Designing a minibinder against ADP-ribosylation/crystallin J1

The target was a protein annotated as ADP-ribosylation/crystallin J1, from the Terrabacteria group, and the sequence used may be just one domain of it. The site combined helical surface with several loops.

Target sequence: MRLFRPVGQAELDLIAKADYREFPPRLPEQPIFYPVLNEKYAREIAEKWNKKSADSGYAGYVTSFEIDDAYISQFDVQTVGAAYHKEFWIPAEVLAEFNRHIIGKIEVI

Starting binder, 90 residues: SERLERYLRILYRKLDFLREKGLIPYRIEEFDFDNEEDIEKFKAVIDDLSEKAKKAYEDNGDLYAEITYRDVALLAKLVLKEYEEEKKNQ

Structure prediction before any mutation:
Amino acid sequence: MRLFRPVGQAELDLIAKADYREFPPRLPEQPIFYPVLNEKYAREIAEKWNKKSADSGYAGYVTSFEIDDAYISQFDVQTVGAAYHKEFWIPAEVLAEFNRHIIGKIEVI
Amino acid sequence: SERLERYLRILYRKLDFLREKGLIPYRIEEFDFDNEEDIEKFKAVIDDLSEKAKKAYEDNGDLYAEITYRDVALLAKLVLKEYEEEKKNQ
């Protein structure tokens, strides 16, 4: 399954440092990792949220990656706001395992 | 458990922030999860925040507000799930 994640500058730098193989651990106050199911939603977040956020370094990038279908099927798709605002809610404690099921490299699109 | 307590501390801080901003009217600290009435109030908070997230986008195109409300609603769902798991293991 192909998923997307809008990221700020610091997160992108950490992804690059990990050779585009994994997302960085969540900060202690960030208990949820939010990959999204469509590029339109990811670009909207990058543009309207990341680029306006000091925590994101006023920058927004869209990443894209493949995740093992069997692994991701244990999680429910969540819809927020508009019908295409579809995402997974991944507990921070599970992110290390999630990273191990990413197929290939994380791409910046 | 320590995980549930951590999630609750984060949740209460986020809810307190929303209340200080005038975005929610309710007092939200110290839910008694063994009290059925308090569980129903907690579920009502989850529903309210989820609806606020949806309306923020639908009414105003305000993705920032949508994400803010969604983040708190989701944490509240996670707290409830963690509590229910602990109760099953008693």

On the target, the helical part of the site included Y41, E44, I45, K48, W49 and E93, while the loops supplied P28, E29, P31, I32, Y34, V80, G81, A82, Y84, H85, E87, W89 and P91. All structures and outcomes here were computed, with nothing measured in a lab. Each design was compared with the baseline, meaning the best design up to that point. The first baseline was the starting binder, which could not be placed reliably on the target.

With I67W+L78Y in place, the binder was predicted to underperform the baseline. Both edits put aromatics in place of aliphatic side chains on helix 3. Neither version had a trustworthy binding mode, so contacts could not explain the drop.

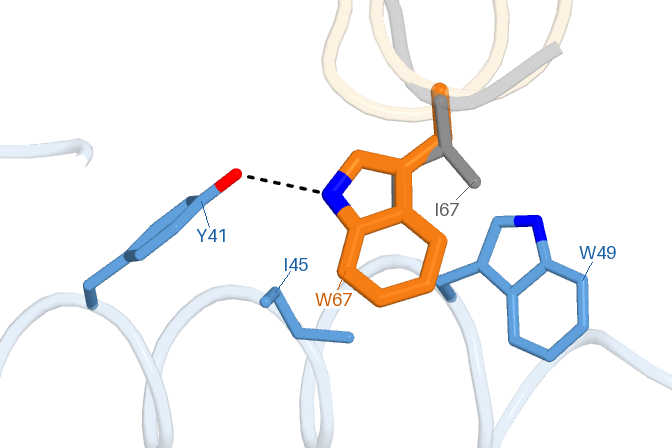
I67W near target Y41, I45 and W49, with the old side chain gray, the new one orange and target residues blue. These views use one predicted model apiece and draw its polar contacts as dashes; only those that persist from model to model count as bonds in the text.

Taken alone, K14I was expected to bind less tightly than the baseline. It traded a positive charge on helix 1 for a branched hydrophobe, and the binder's placement stayed uncertain.

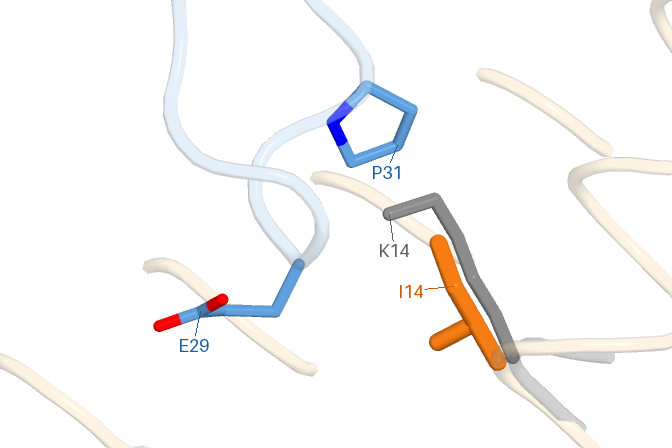
K14I near target E29 and P31, with the old binder overlaid on the new pose.

With D34E+L63F, the modelled association seemed to deteriorate. The edits lengthened an acidic loop residue and added a ring to helix 3, again without a dependable complex to interpret.

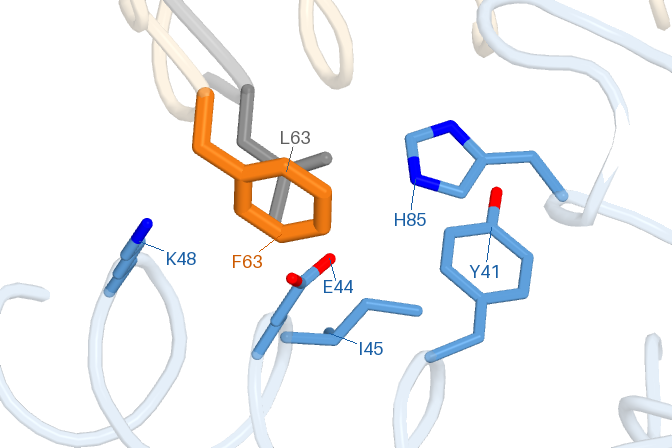
L63F near target Y41, E44, I45, K48 and H85.

The binder was next altered by I10L+R13E+L63A, and its predicted grip loosened. Helix 1 received a leucine and a charge reversal, while position 63 shrank this time. Docking remained unresolved, and the starting binder stayed the baseline.

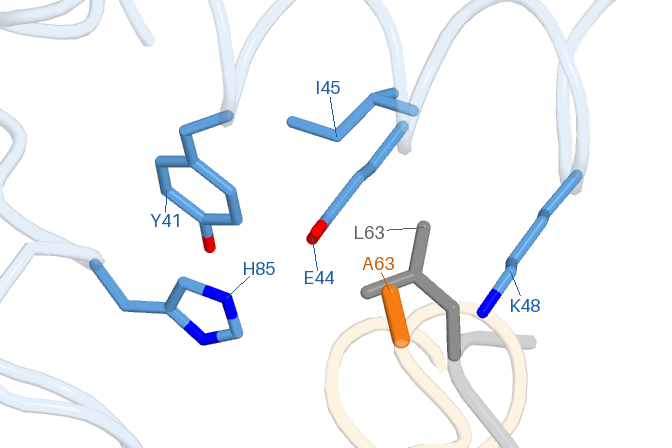
L63A near target Y41, E44, I45, K48 and H85.

The short version for A53T+Y64F: likely better binding. A credible pose emerged, with the binder's T53 on helix 2 grazing target V80, and its F64 on helix 3 resting against target W49. Threonine adds a little bulk and phenylalanine suits an indole neighbor, but neither edit was tested separately. Both were carried forward.

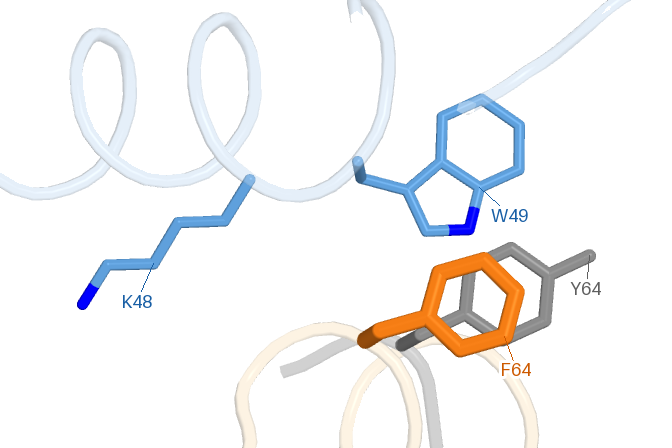
Y64F beside target K48 and W49.

With K54F+E66S in place, the binder fell below this new baseline in the prediction. Its K54 on helix 2 had only brushed target V80, whereas E66 on helix 3 had contacted V80 and hydrogen-bonded to H85 and the G81 backbone. Serine is probably too short to bridge those partners, although the pose became too uncertain to check.

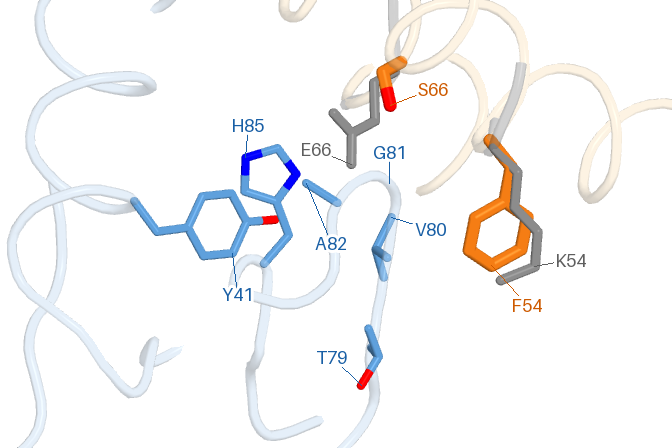
E66S and K54F near target Y41, T79, V80, G81, A82 and H85.

The K54Q+L63M+R70K variant was expected to bind more weakly than the baseline. On the binder's helix 3, L63 had nestled against target E44, I45 and K48, while R70 had lain against Y34 and V80 and formed a salt bridge with E87. Lysine keeps the charge but lacks arginine's flat, multi-donor head. That may have mattered, but with three edits and no reliable pose, the cause stayed open.

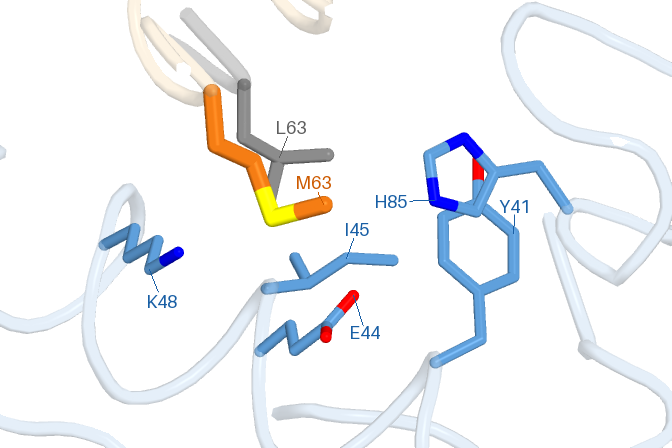
L63M near target Y41, E44, I45, K48 and H85.

With E66D+D71N, the predicted association deteriorated sharply, and the binder lost its defined placement. Aspartate shortened the side chain that had reached target G81 and H85. Asparagine removed the charge from the binder's D71, a helix 3 residue that had hydrogen-bonded to target Y34. Together, these conservative-looking swaps suggested that exact reach or acceptor strength mattered here.

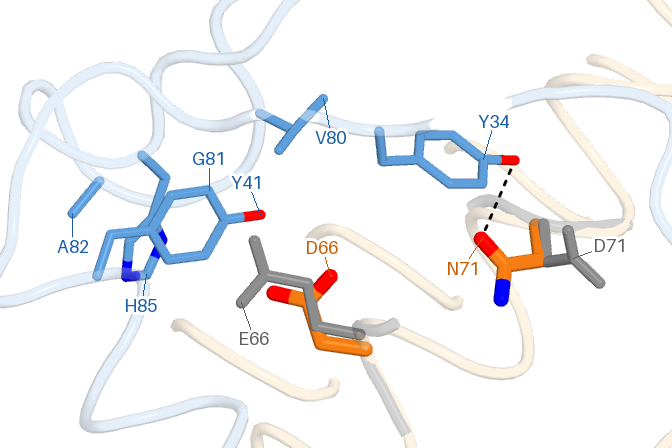
E66D and D71N near target Y34, Y41, V80, G81, A82 and H85.

The binder was then changed by K54Q+Y57E+E66L, which weakened its computed hold. Its Y57 on helix 2 had covered target A82 and H85 and hydrogen-bonded to Y84. Glutamate offers no such ring, and leucine cannot make the side-chain hydrogen bonds of E66. Either loss could have contributed, but no clear pose survived.

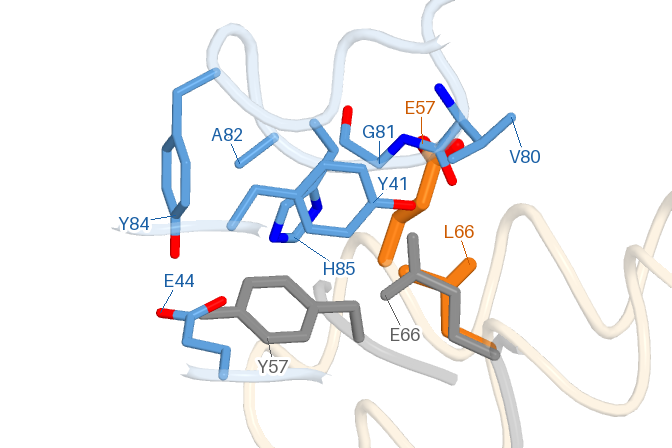
Y57E and E66L near target Y41, E44, V80, G81, A82, Y84 and H85.

For K14F+R70L, the forecast was much worse binding. The binder's K14 had made only a glancing contact with target E29, while leucine at 70 ruled out the salt bridge to target E87. The latter seemed the likelier cause, though the pose was unreliable and K14I had also hurt earlier.

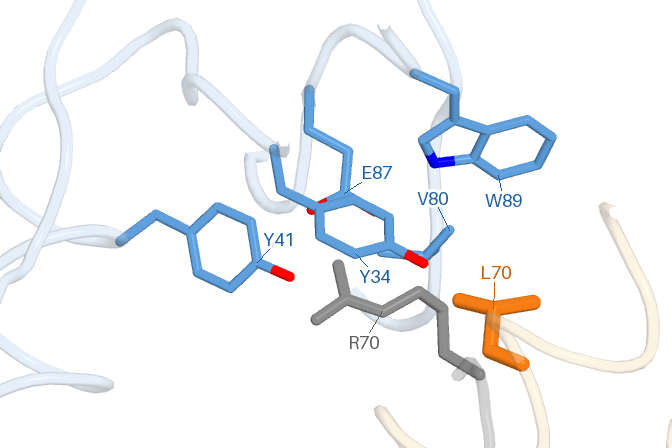
R70L near target Y34, Y41, V80, E87 and W89.

With L74A in place, the binder was predicted to outperform the baseline by a wide margin. Its L74, on helix 3, had pressed against target I32, Y34 and W89, and alanine kept only the two aromatics. Elsewhere, the binder's R3 reached target E93, T53 settled more firmly on V80, and Y57 added G81, while E66 let go of V80. Leucine had plausibly been acting as a wedge, with the smaller methyl group letting the binder seat better. This became the baseline.

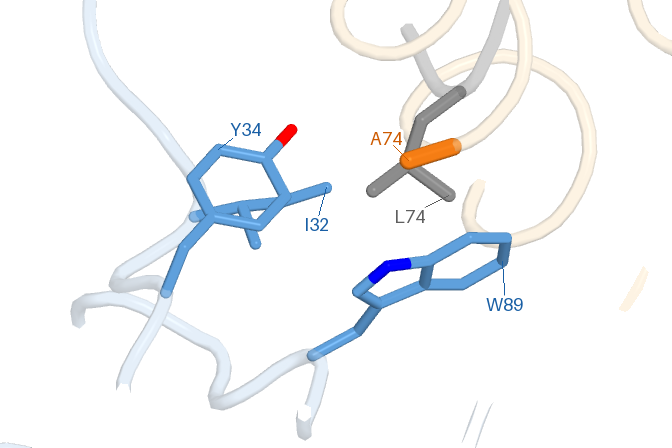
L74A beside target I32, Y34 and W89.

On its own, Y57L was expected to bind less tightly than the baseline. Leucine still met target G81 and H85, but lost A82 and the hydrogen bond to Y84. The binder's R3 also lost its contact with E93, and E66 its packing against G81. This loop appeared to prefer tyrosine's broad ring and hydroxyl.

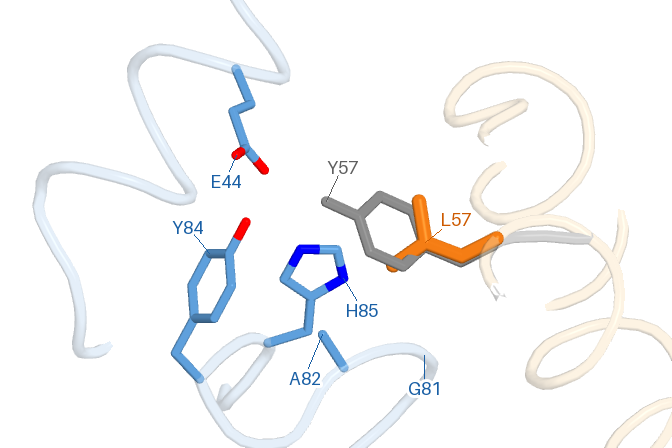
Y57L near target E44, G81, A82, Y84 and H85.

With F64E+A73L+K77A, all on helix 3, the modelled association seemed to improve. The binder's A73 had lacked a steady partner, but L73 reached target W89, and A77 kept the W89 contact that lysine had made. E64 still leaned on target W49, so that contact did not require a ring. The binder's E66 also gained a hydrogen bond to Y41, and L78 picked up P91. A more hydrophobic surround for W89 was a reasonable explanation, though no edit was isolated. All three entered the baseline.

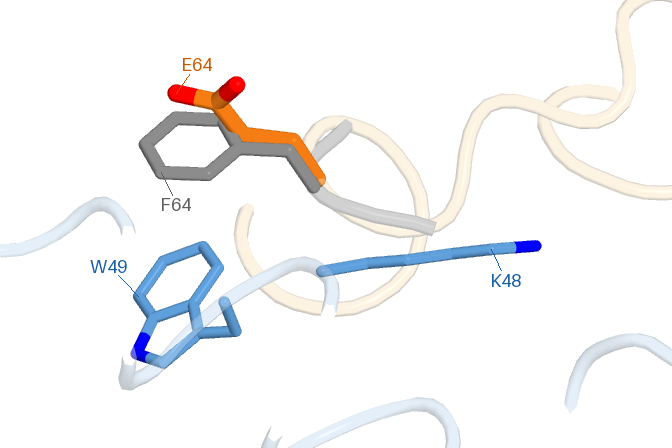
F64E beside target K48 and W49.

The binder was altered by F17E+E30G+E58K, and its predicted grip stayed about the same. Neither position 17 on helix 1 nor 30 in a loop had a lasting target contact, before or after, and 58 on helix 2 just skimmed target G81 with either charge. The hydrogen bond from the binder's E66 to Y41 disappeared at no evident cost. The baseline was kept.

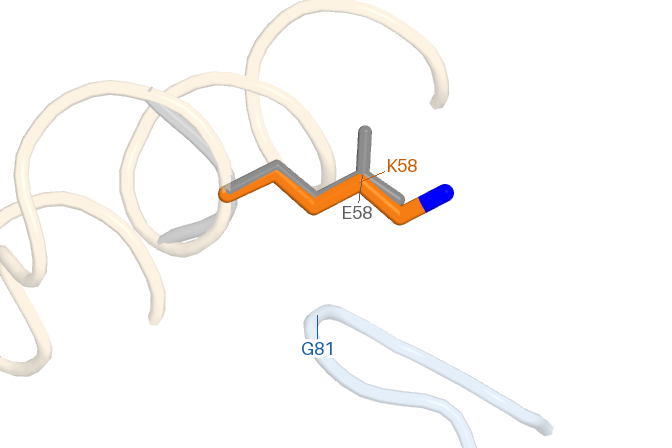
E58K beside target G81.

The short version for Y57L on this newer baseline: likely far worse binding. Tyrosine's contacts with target G81, A82, Y84 and H85 all went, leucine found no steady replacement, and the pose shifted. The binder's T53 left V80, and L63 moved from E44 and I45 to W49. New salt bridges, from binder R3 to target E93 and binder E66 to target K48, did not compensate. Y57 apparently helped fix the whole binder's position.

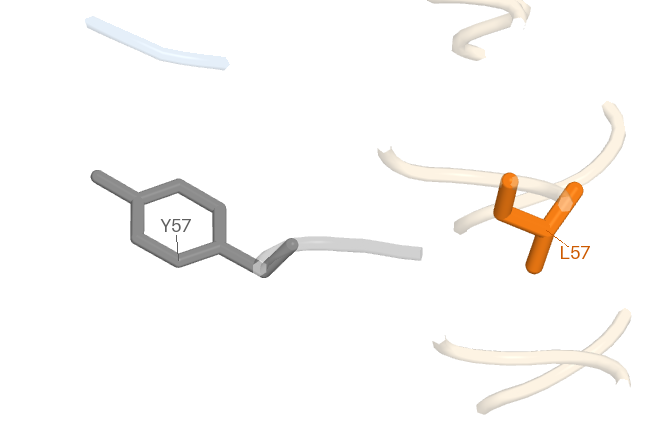
Y57L with the old binder overlaid on the new pose, and no target residue close enough to draw.

With I67M in place, the binder roughly matched the baseline in the prediction. Methionine on helix 3 kept isoleucine's contacts with target I45 and W49 and added Y41. The binder's Y57 gained a hydrogen bond to E44, while E66 lost its bond to Y41. This hydrophobic patch seemed to accept either side chain, and the edit was not carried forward.

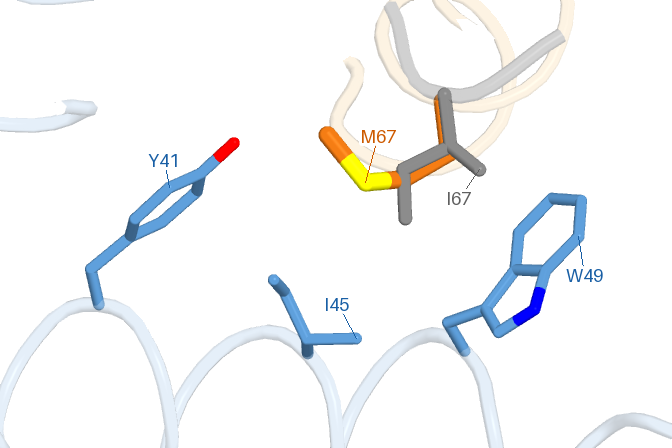
I67M beside target Y41, I45 and W49.

The best design overall therefore carried A53T+Y64E+A73L+L74A+K77A relative to the start. It had a confidently modelled interface and far better predicted binding.

Final binder: SERLERYLRILYRKLDFLREKGLIPYRIEEFDFDNEEDIEKFKAVIDDLSEKTKKAYEDNGDLEAEITYRDVLALAALVLKEYEEEKKNQ

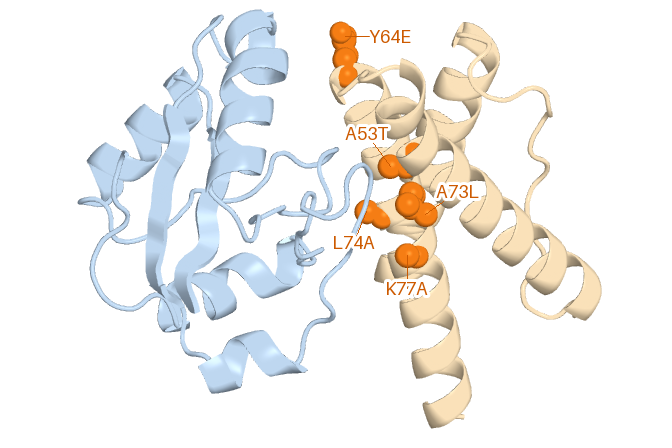
The final complex, with the target pale blue, the binder pale orange and side chains differing from the start as orange spheres.

The predictions favored a binder whose helix 3 carried most of the interface. The clearest single-edit lessons were to keep binder position 74 small, with alanine against target Y34 and W89, and to keep tyrosine at 57 against the target's G81 to H85 loop. Leucine did worse at both.

Around these, the models favored aliphatic side chains: binder L73 and A77 at target W89, L75 at P31, L78 at I32 and P91, L63 along E44, I45 and K48, and isoleucine or methionine at 67 against I45 and W49. Binder T53 met V80 and E64 met W49, while helix 1 bordered the site, with R3, R6 and Y7 at E93, R6 also at the P28 backbone, and Y7 and I10 at P31.

The preferred polar set was binder E66 for target H85 and the G81 backbone, R70 for E87, and D71 for Y34. Every design that changed one of these was predicted to bind worse, although always alongside other edits. The predictions thus argued against shortening or neutralizing those side chains, crowding position 74, or replacing the tyrosine at 57 with leucine.